A lone tryptophan marked this site on the holo-[acyl-carrier-protein] synthase of Ramlibacter, among helical phenylalanines and both acidic and basic side chains. The binder was a nanobody, numbered here sequentially along its chain. Every structure and binding effect below came from computation, so each is a plausible estimate and none a measurement.

Target: MWATLPAVVGLGIDLVHIPRIEESLRAFGDAFATRLFTEREQADARAVPGREAEGFALRFAVKEATIKALSLSDDGVNWREMEVVAGTGGACRLVLHGVARDKARELGVARALVCWSHEGAYAMATVAAVSDTVGSGR

Starting nanobody: DVQLVESGGGVVQPGGSLRLSCVASGYTGIIYSTGWYRQAPGKEREKVAHIRYSGFTNYADSAKGRFTISRDESKNTVYLQMNSLRPEDTAAYYCRAYDIVEDKIYWGQGTLVTVSS

This is the structural model for those sequences.
């Protein structure tokens, strides 16, 4: 009869200037995309012709918000381990791999909730790391 | 090669202000973050502030409320406005940039800040 009370144990937000992502794509092409994004993420970001930079910027914002929510290192983090998966109705979800997943487990994170939006030249994302904690410290 | 050139250091009285500049040139990747670190004599180098690609800023506790990091993209320059300076702020201040595409860290040569009465 004990009910689990989820708690937010980490929260991150990030705002990305879409033209800066567009410049990176133009200047570095596959080097930029492959360094930071999985093959699935790249396909999803390119799914709407003419809005590729926006797609990449939204995913970039999710990854930055994830770093903040999980207190990951700002340097040397493997960005492909924070994989953004497109859902229906404009929703998305976050799949953690490798070191990012291990860190989430250490923090007691059961799942990550993601919200994103864009307006004008900006993409924004929030990430909430949610525990599955039953009572304090247990 | 990426070159980071700091300027704006000097000698100032307690309570004074200085503005440090870090000009970047010659890089071929994406500068994900640029920041300021400092090292006082006999101490380890420590982060003061950084600004990320997205514009998000982060400050060490010792800098919050007194220092402001900002960026002028047209000049490839990052600034550190330092107000209400204290003797314990005396250090060599270093610019650090992280290029996320190349996965490389670059350091400037440093600029000296002395806060003395």
């Amino acid at each position: 009869m004990w009910a689990t009370l989820p708690a937010v144990v980490g929260l991150g937000i990030d705002l990305v200037h879409i033209p800066r992502i567009e410049e990176s794509l133009r200047a570095f092409g596959d080097a930029f995309a492959t360094r930071l994004f999985t093959e699935r993420e790249q396909a999803d970001a390119r799914a709407v012709p003419g809005r590729e930079a926006e797609g990449f910027a939204l995913r970039f914002a999710v990854k930055e918000a994830t770093i903040k929510a999980l207190s990951l290192s700002d340097d040397g983090v493997n960005w492909r381990e924070m994989e953004v998966v497109a859902g229906t109705g404009g929703a998305c979800r976050l799949v953690l791999h490798g070191v990012a997943r291990d860190k989430a487990r250490e923090l007691g994170v059961a799942r990550a909730l993601v919200c994103w939006s864009h307006e004008g030249a900006y993409a924004m994302a929030t990430v909430a790391a949610v525990s599955d904690t039953v009572g304090s410290g247990r | 090669d990426v070159q980071l050139v700091e300027s704006g250091g000097g000698v100032v009285q307690p309570g004074g202000s200085l503005r440090l500049s870090c000009v970047a040139s010659g890089y071929t990747g994406i500068i994900y973050s640029t920041g300021w670190y400092r090292q006082a004599p006999g101490k380890e180098r420590e982060k003061v502030a950084h600004i990320r690609y997205s514009g998000f800023t982060n400050y060490a506790d010792s800098a919050k409320g007194r220092f402001t990091i900002s960026r002028d993209e047209s000049k490839n320059t990052v600034y550190l406005q330092m107000n209400s300076l204290r003797p314990e702020d005396t250090a060599a201040y270093y610019c650090r940039a992280y290029d996320i595409v190349e996965d490389k860290i670059y350091w400037g040569q440093g600029t000296l800040v002395t806060v003395s009465s």

Each variant was compared with the template, the best design up to that point.

## Variant 1: D103→N

Binder D103, in CDR3, lay against target R35 and formed a salt bridge with it. The predicted effect of D103→N was neutral, and the template stayed. Asparagine kept the packing without the charge, suggesting that this salt bridge contributed little.

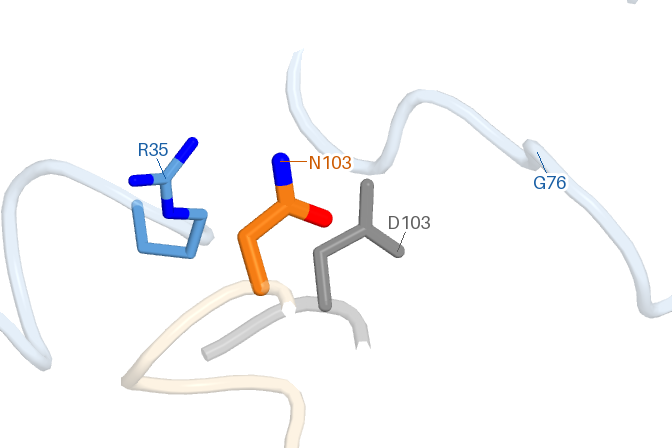
D103→N near target R35 and G76, with the old side chain gray, the new one orange and target residues blue. Each close-up shows one of several predicted models, with close polar atoms joined by dashes; the description keeps to bonds found in a majority of the models.

## Variant 2: I30→W

In CDR1, I30 rested on target S24, F28 and F32. Carrying I30→W, the binder was predicted to bind far better and became the template. Tryptophan reached target R20, I21 and F60, while binder Y53 left I21. The broad indole probably covered more of this largely nonpolar surface.

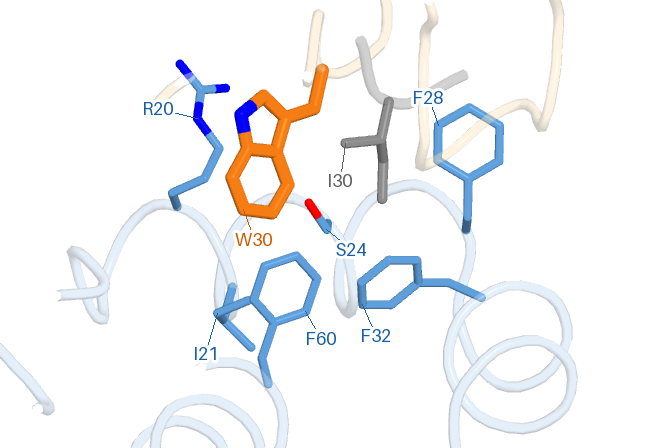
I30→W among target R20, I21, S24, F28, F32 and F60.

## Variant 3: S54→T

S54, in CDR2, only grazed target D14 and K68. Introduced here, S54→T was a predicted setback. Threonine made no lasting contact, and CDR3 lost both the I100 backbone hydrogen bond to target R35 and the packing of V101 on target F32. The added branch may have shifted the binder's seating.

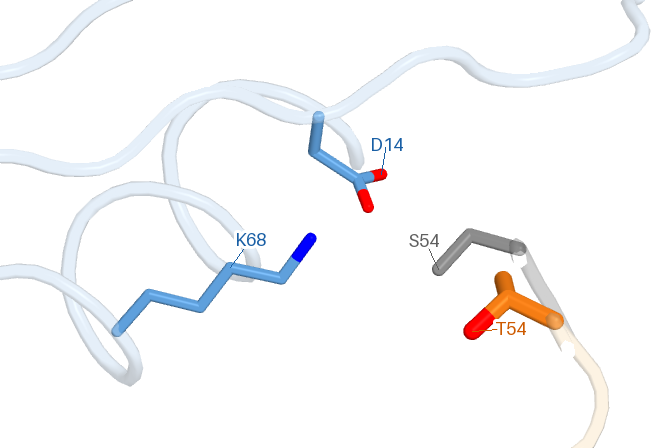
S54→T beside target D14 and K68.

## Variant 4: R96→G

R96, in CDR3, formed a salt bridge with target D75. The computed effect of R96→G was unfavorable. Glycine offered the target no stable contact, so the lost charge pair was the likely cost, perhaps along with a looser backbone.

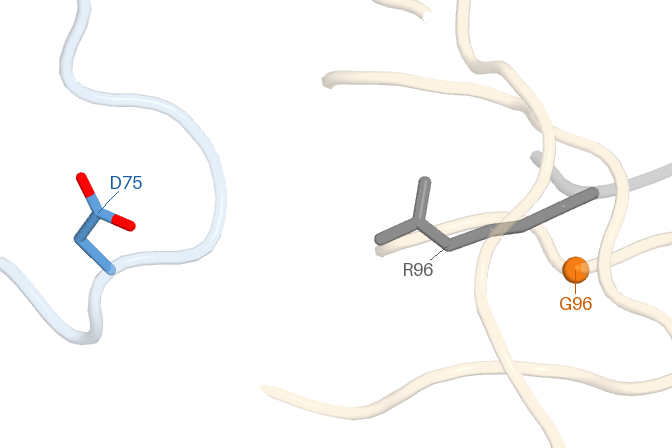
R96→G opposite target D75.

## Variant 5: Y98→Q

Y98, also in CDR3, brushed target R35 and D74. With Y98→Q, the binder was expected to bind worse. Glutamine only skimmed D74, and binder H50 took over from Y32 in packing against that aspartate. The ring may have supported its neighbors, though these small changes did not clearly explain the result.

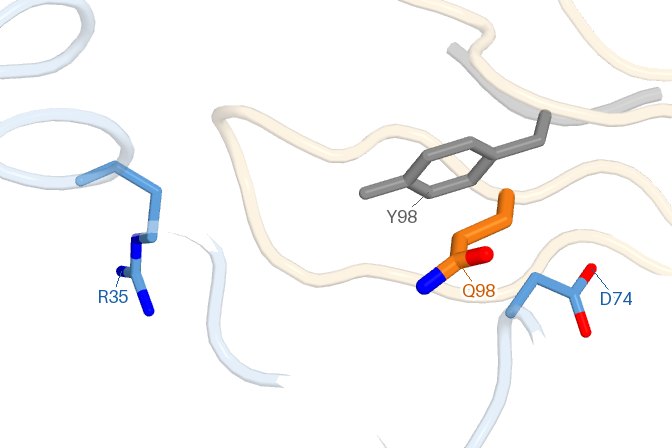
Y98→Q near target R35 and D74.

## Variant 6: R52→N/D103→Q

R52, in CDR2, paired with target E64 and lay against D74, while binder D103 rested on target R35. Together, R52→N/D103→Q set predicted binding back. N52 hydrogen-bonded to E64 and Q103 to the R35 backbone, but binder I100 lost its own bond to R35. Removing a positive charge beside two carboxylates was a plausible cause, although neither replacement was tested alone.

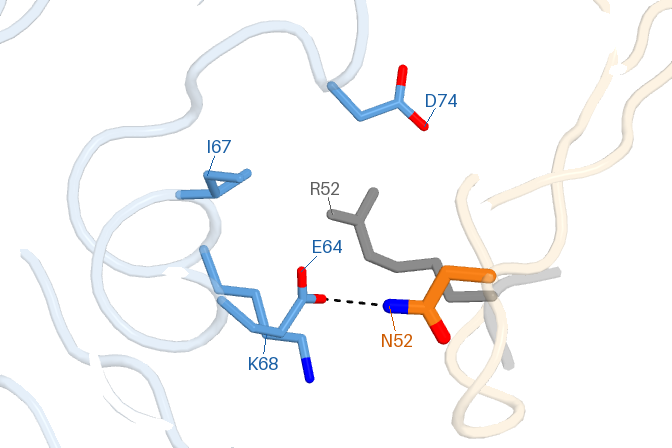
R52→N with target E64, I67, K68 and D74.

## Variant 7: Y53→L/I100→T

Y53, in CDR2, hydrogen-bonded to target D14 and packed against F60 and E64. I100, in CDR3, touched target L36, F60 and W79, its backbone bonded to R35. The modelled effect of Y53→L/I100→T was strongly unfavorable, and the binder could not be placed reliably. Shrinking two side chains around F60 may have removed too much nonpolar surface, but their shares could not be separated.

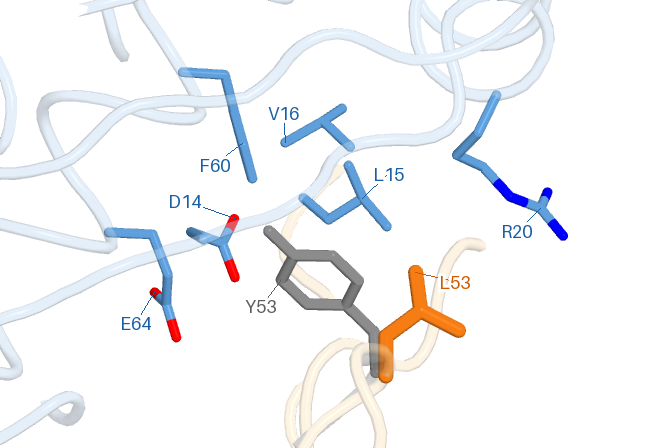
Y53→L, laid onto the template's pose, near target D14, R20, F60 and E64.

## Variant 8: Y53→R

The same tyrosine, bordering target D14, F60 and E64, was next replaced alone. Carrying Y53→R, the binder was predicted to bind far worse. Arginine lay against target R20, and a new hydrogen bond from binder H50 to target D74 did not compensate. Charge repulsion probably compounded the loss of aromatic packing.

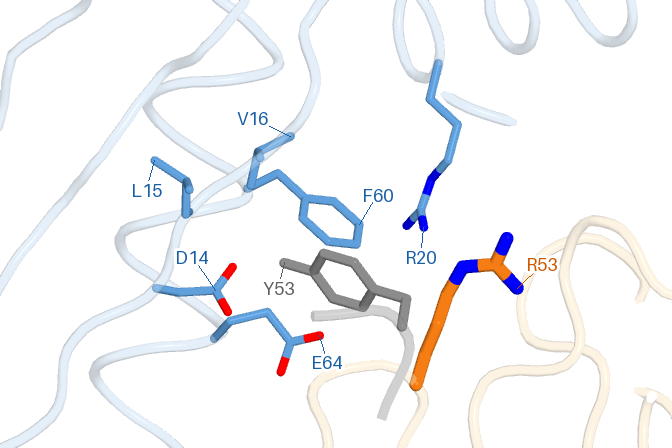
Y53→R near target D14, R20, F60 and E64.

## Variant 9: I100→M

Binder I100 sat against target L36, F60 and W79. In this setting, I100→M was a predicted improvement and was carried forward. Methionine left F60 but kept L36, W79 and the backbone bond to R35. Binder W30 gave up target I21, gaining F28 and a hydrogen bond to S24, while binder H50 bonded to target D74. The flexible, unbranched chain may have let the loops settle more comfortably.

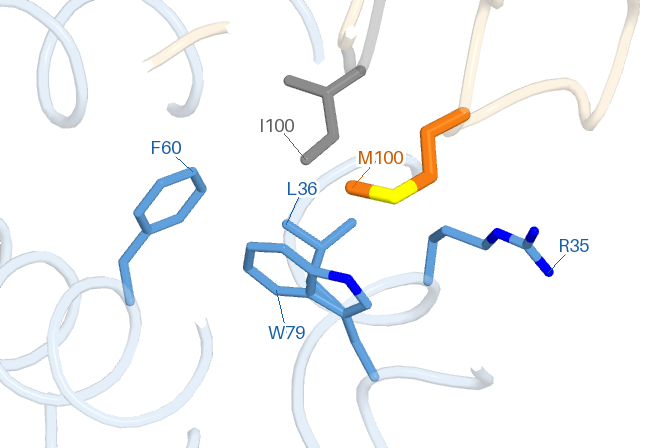
I100→M among target R35, L36, F60 and W79.

## Variant 10: S54→R/V101→W

Binder S54 now lay at the fringe of target D14, R20 and E64, and V101, in CDR3, rested on target A31 and F32. The computed effect of S54→R/V101→W was severely unfavorable, leaving no dependable pose. Either bulky side chain could have crowded the interface, and arginine might also have repelled R20.

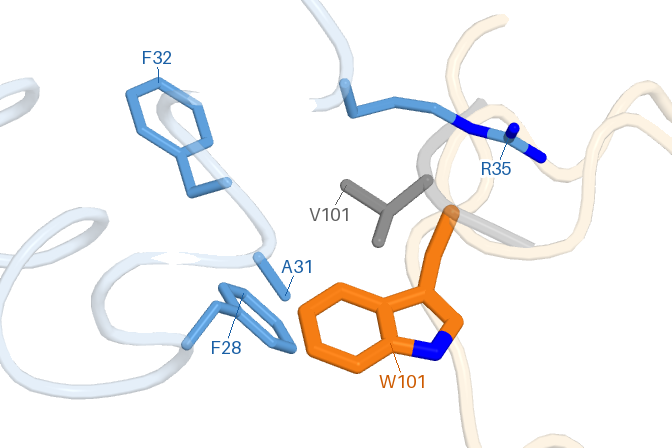
V101→W facing target F28, A31, F32 and R35.

## Variant 11: S54→E/Y98→Q

Binder S54 lightly touched target D14, R20 and E64, while binder Y98 now hydrogen-bonded to target R35. With S54→E/Y98→Q, the binder was expected to bind far worse, and its placement was uncertain. Glutamate may have clashed with the two nearby acids, but Y98→Q had already hurt an earlier template and could have contributed.

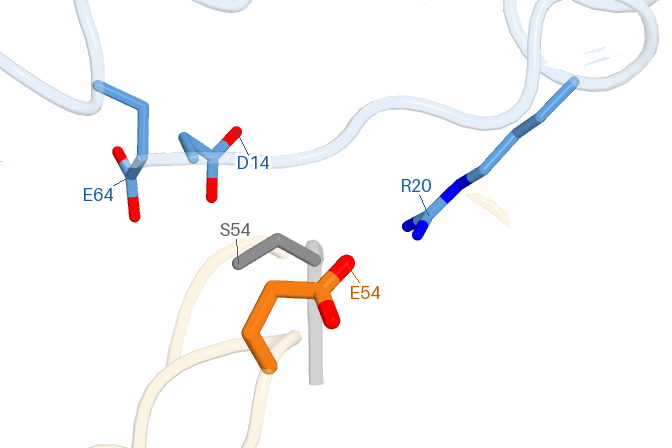
S54→E near target D14, R20 and E64.

## Variant 12: S54→T

Binder S54, still marginal to target D14, R20 and E64, was changed alone on the newer template. S54→T was again a predicted setback. Threonine found no steady partner, and neighboring Y53 lost its backbone hydrogen bond to target R20. Since every variant enlarging position 54 had fared worse, serine's small size probably mattered more than its contacts.

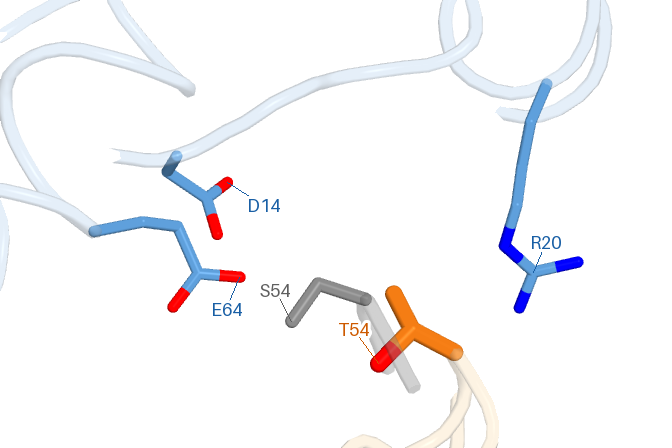
S54→T beside target D14, R20 and E64.

## Variant 13: Y32→R

Binder Y32, in CDR1, hydrogen-bonded to target E64 and packed against E64, D74 and W79. The modelled effect of Y32→R was unfavorable. Arginine formed salt bridges with both acids and still touched W79, yet binder Y53 lost its hydrogen bonds to target R20 and S24. The new charge pairs apparently did not repay the disturbed fit.

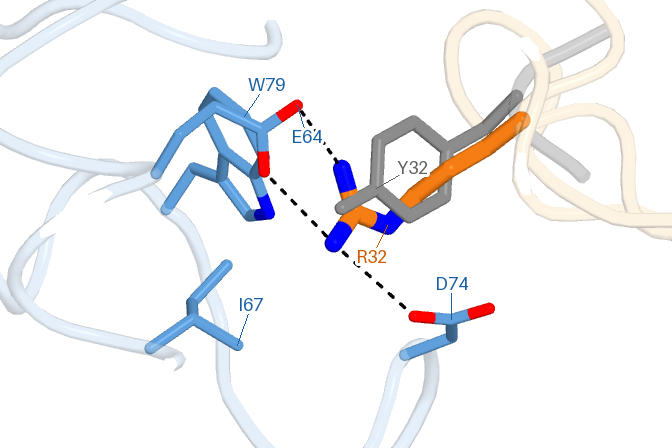
Y32→R among target E64, I67, D74 and W79.

## Variant 14: W30→V

Binder W30 hydrogen-bonded to target S24 and covered S24, F28, F32 and F60. Carrying W30→V, the binder was predicted to bind worse. Valine reached only F28 and F32, although binder Y53 picked up target I21 and binder M100 picked up F60. Like the original isoleucine, valine was probably too small for this patch.

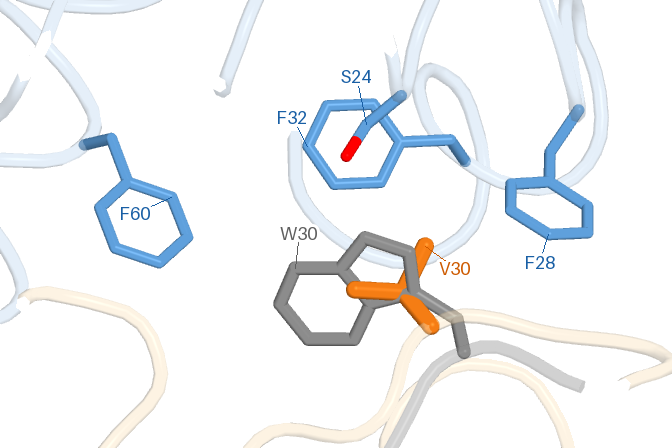
W30→V against target S24, F28, F32 and F60.

## Variant 15: W30→V/Y53→W

Beside W30 and its patch, binder Y53 packed against target R20 and F60 and hydrogen-bonded to R20 and S24. Introduced together, W30→V/Y53→W was a predicted setback. V30 retained only target F28. W53 added target I21 but kept just the hydrogen bond from its own backbone to R20. As W30→V had been unfavorable alone, it could account for the decline.

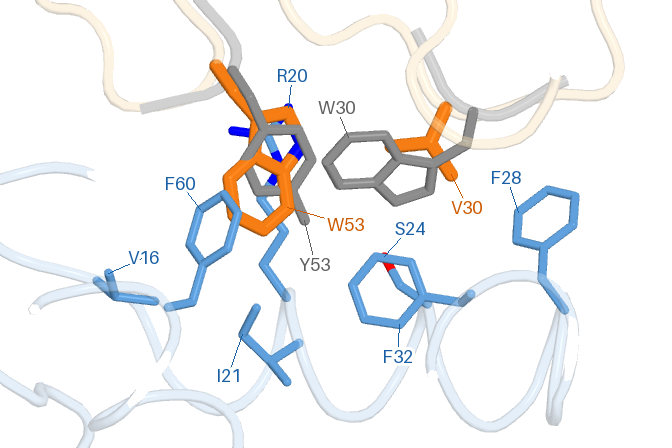
W30→V/Y53→W with target R20, I21, S24, F28, F32 and F60.

## Variant 16: Y32→F/F56→L

Binder Y32 directed its hydroxyl to target E64 while lying against D74 and W79, and F56, in CDR2, rested on target K68. The computed effect of Y32→F/F56→L was strongly unfavorable. L56 still touched K68, whereas the new phenylalanine kept only W79. The missing hydroxyl was the likelier cause, though the pairing left this unproven.

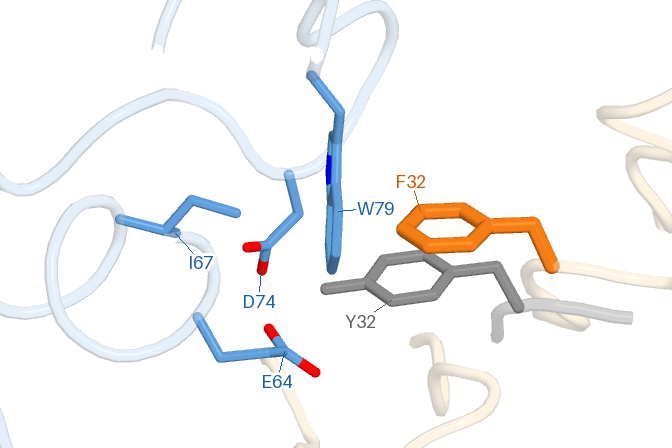
Y32→F among target E64, I67, D74 and W79.

## Variant 17: T28→S/Y53→W

Binder T28, in CDR1, grazed target F28, while binder Y53 contacted target R20, S24 and F60. With T28→S/Y53→W, the binder was predicted to bind better and became the template. S28 remained peripheral. W53 packed against R20, I21 and F60, keeping its backbone bond to R20, but the bond to S24 disappeared, as did a salt bridge from framework E73 to R20. Wider aromatic coverage may have outweighed these losses, though neither replacement was isolated.

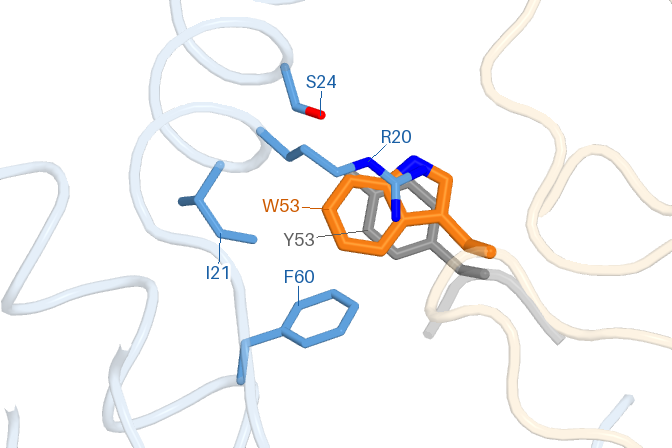
Y53→W against target R20, I21, S24 and F60.

## What the target wanted

The best design overall carried T28→S/I30→W/Y53→W/I100→M. It had a confidently modelled interface and was predicted to bind far better than the starting nanobody.

Final nanobody: DVQLVESGGGVVQPGGSLRLSCVASGYSGWIYSTGWYRQAPGKEREKVAHIRWSGFTNYADSAKGRFTISRDESKNTVYLQMNSLRPEDTAAYYCRAYDMVEDKIYWGQGTLVTVSS

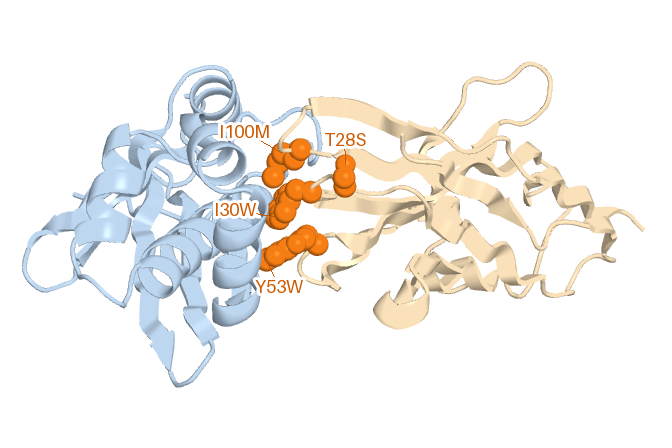
The final complex, with the target pale blue, the binder pale orange and side chains differing from the start as orange spheres.

The predictions favored large aromatics over the target's helices: tryptophan at binder position 30, covering S24, F28, F32 and F60, and an aromatic ring at 53, against R20 and F60. Methionine at 100 suited target L36 and W79. Around the acidic residues, they favored tyrosine at binder position 32, bonded to target E64, and arginine at 96, paired with target D75. Tyrosine at 98 was also preferred, as was, less certainly, arginine at 52 between target E64 and D74. The charge at 103 appeared dispensable.

The predictions argued against small aliphatic side chains at 30, positive charge at 53 beside target R20, and enlarging the serine at 54. They also disfavored trading the tyrosine at 32 for arginine, even when that added salt bridges.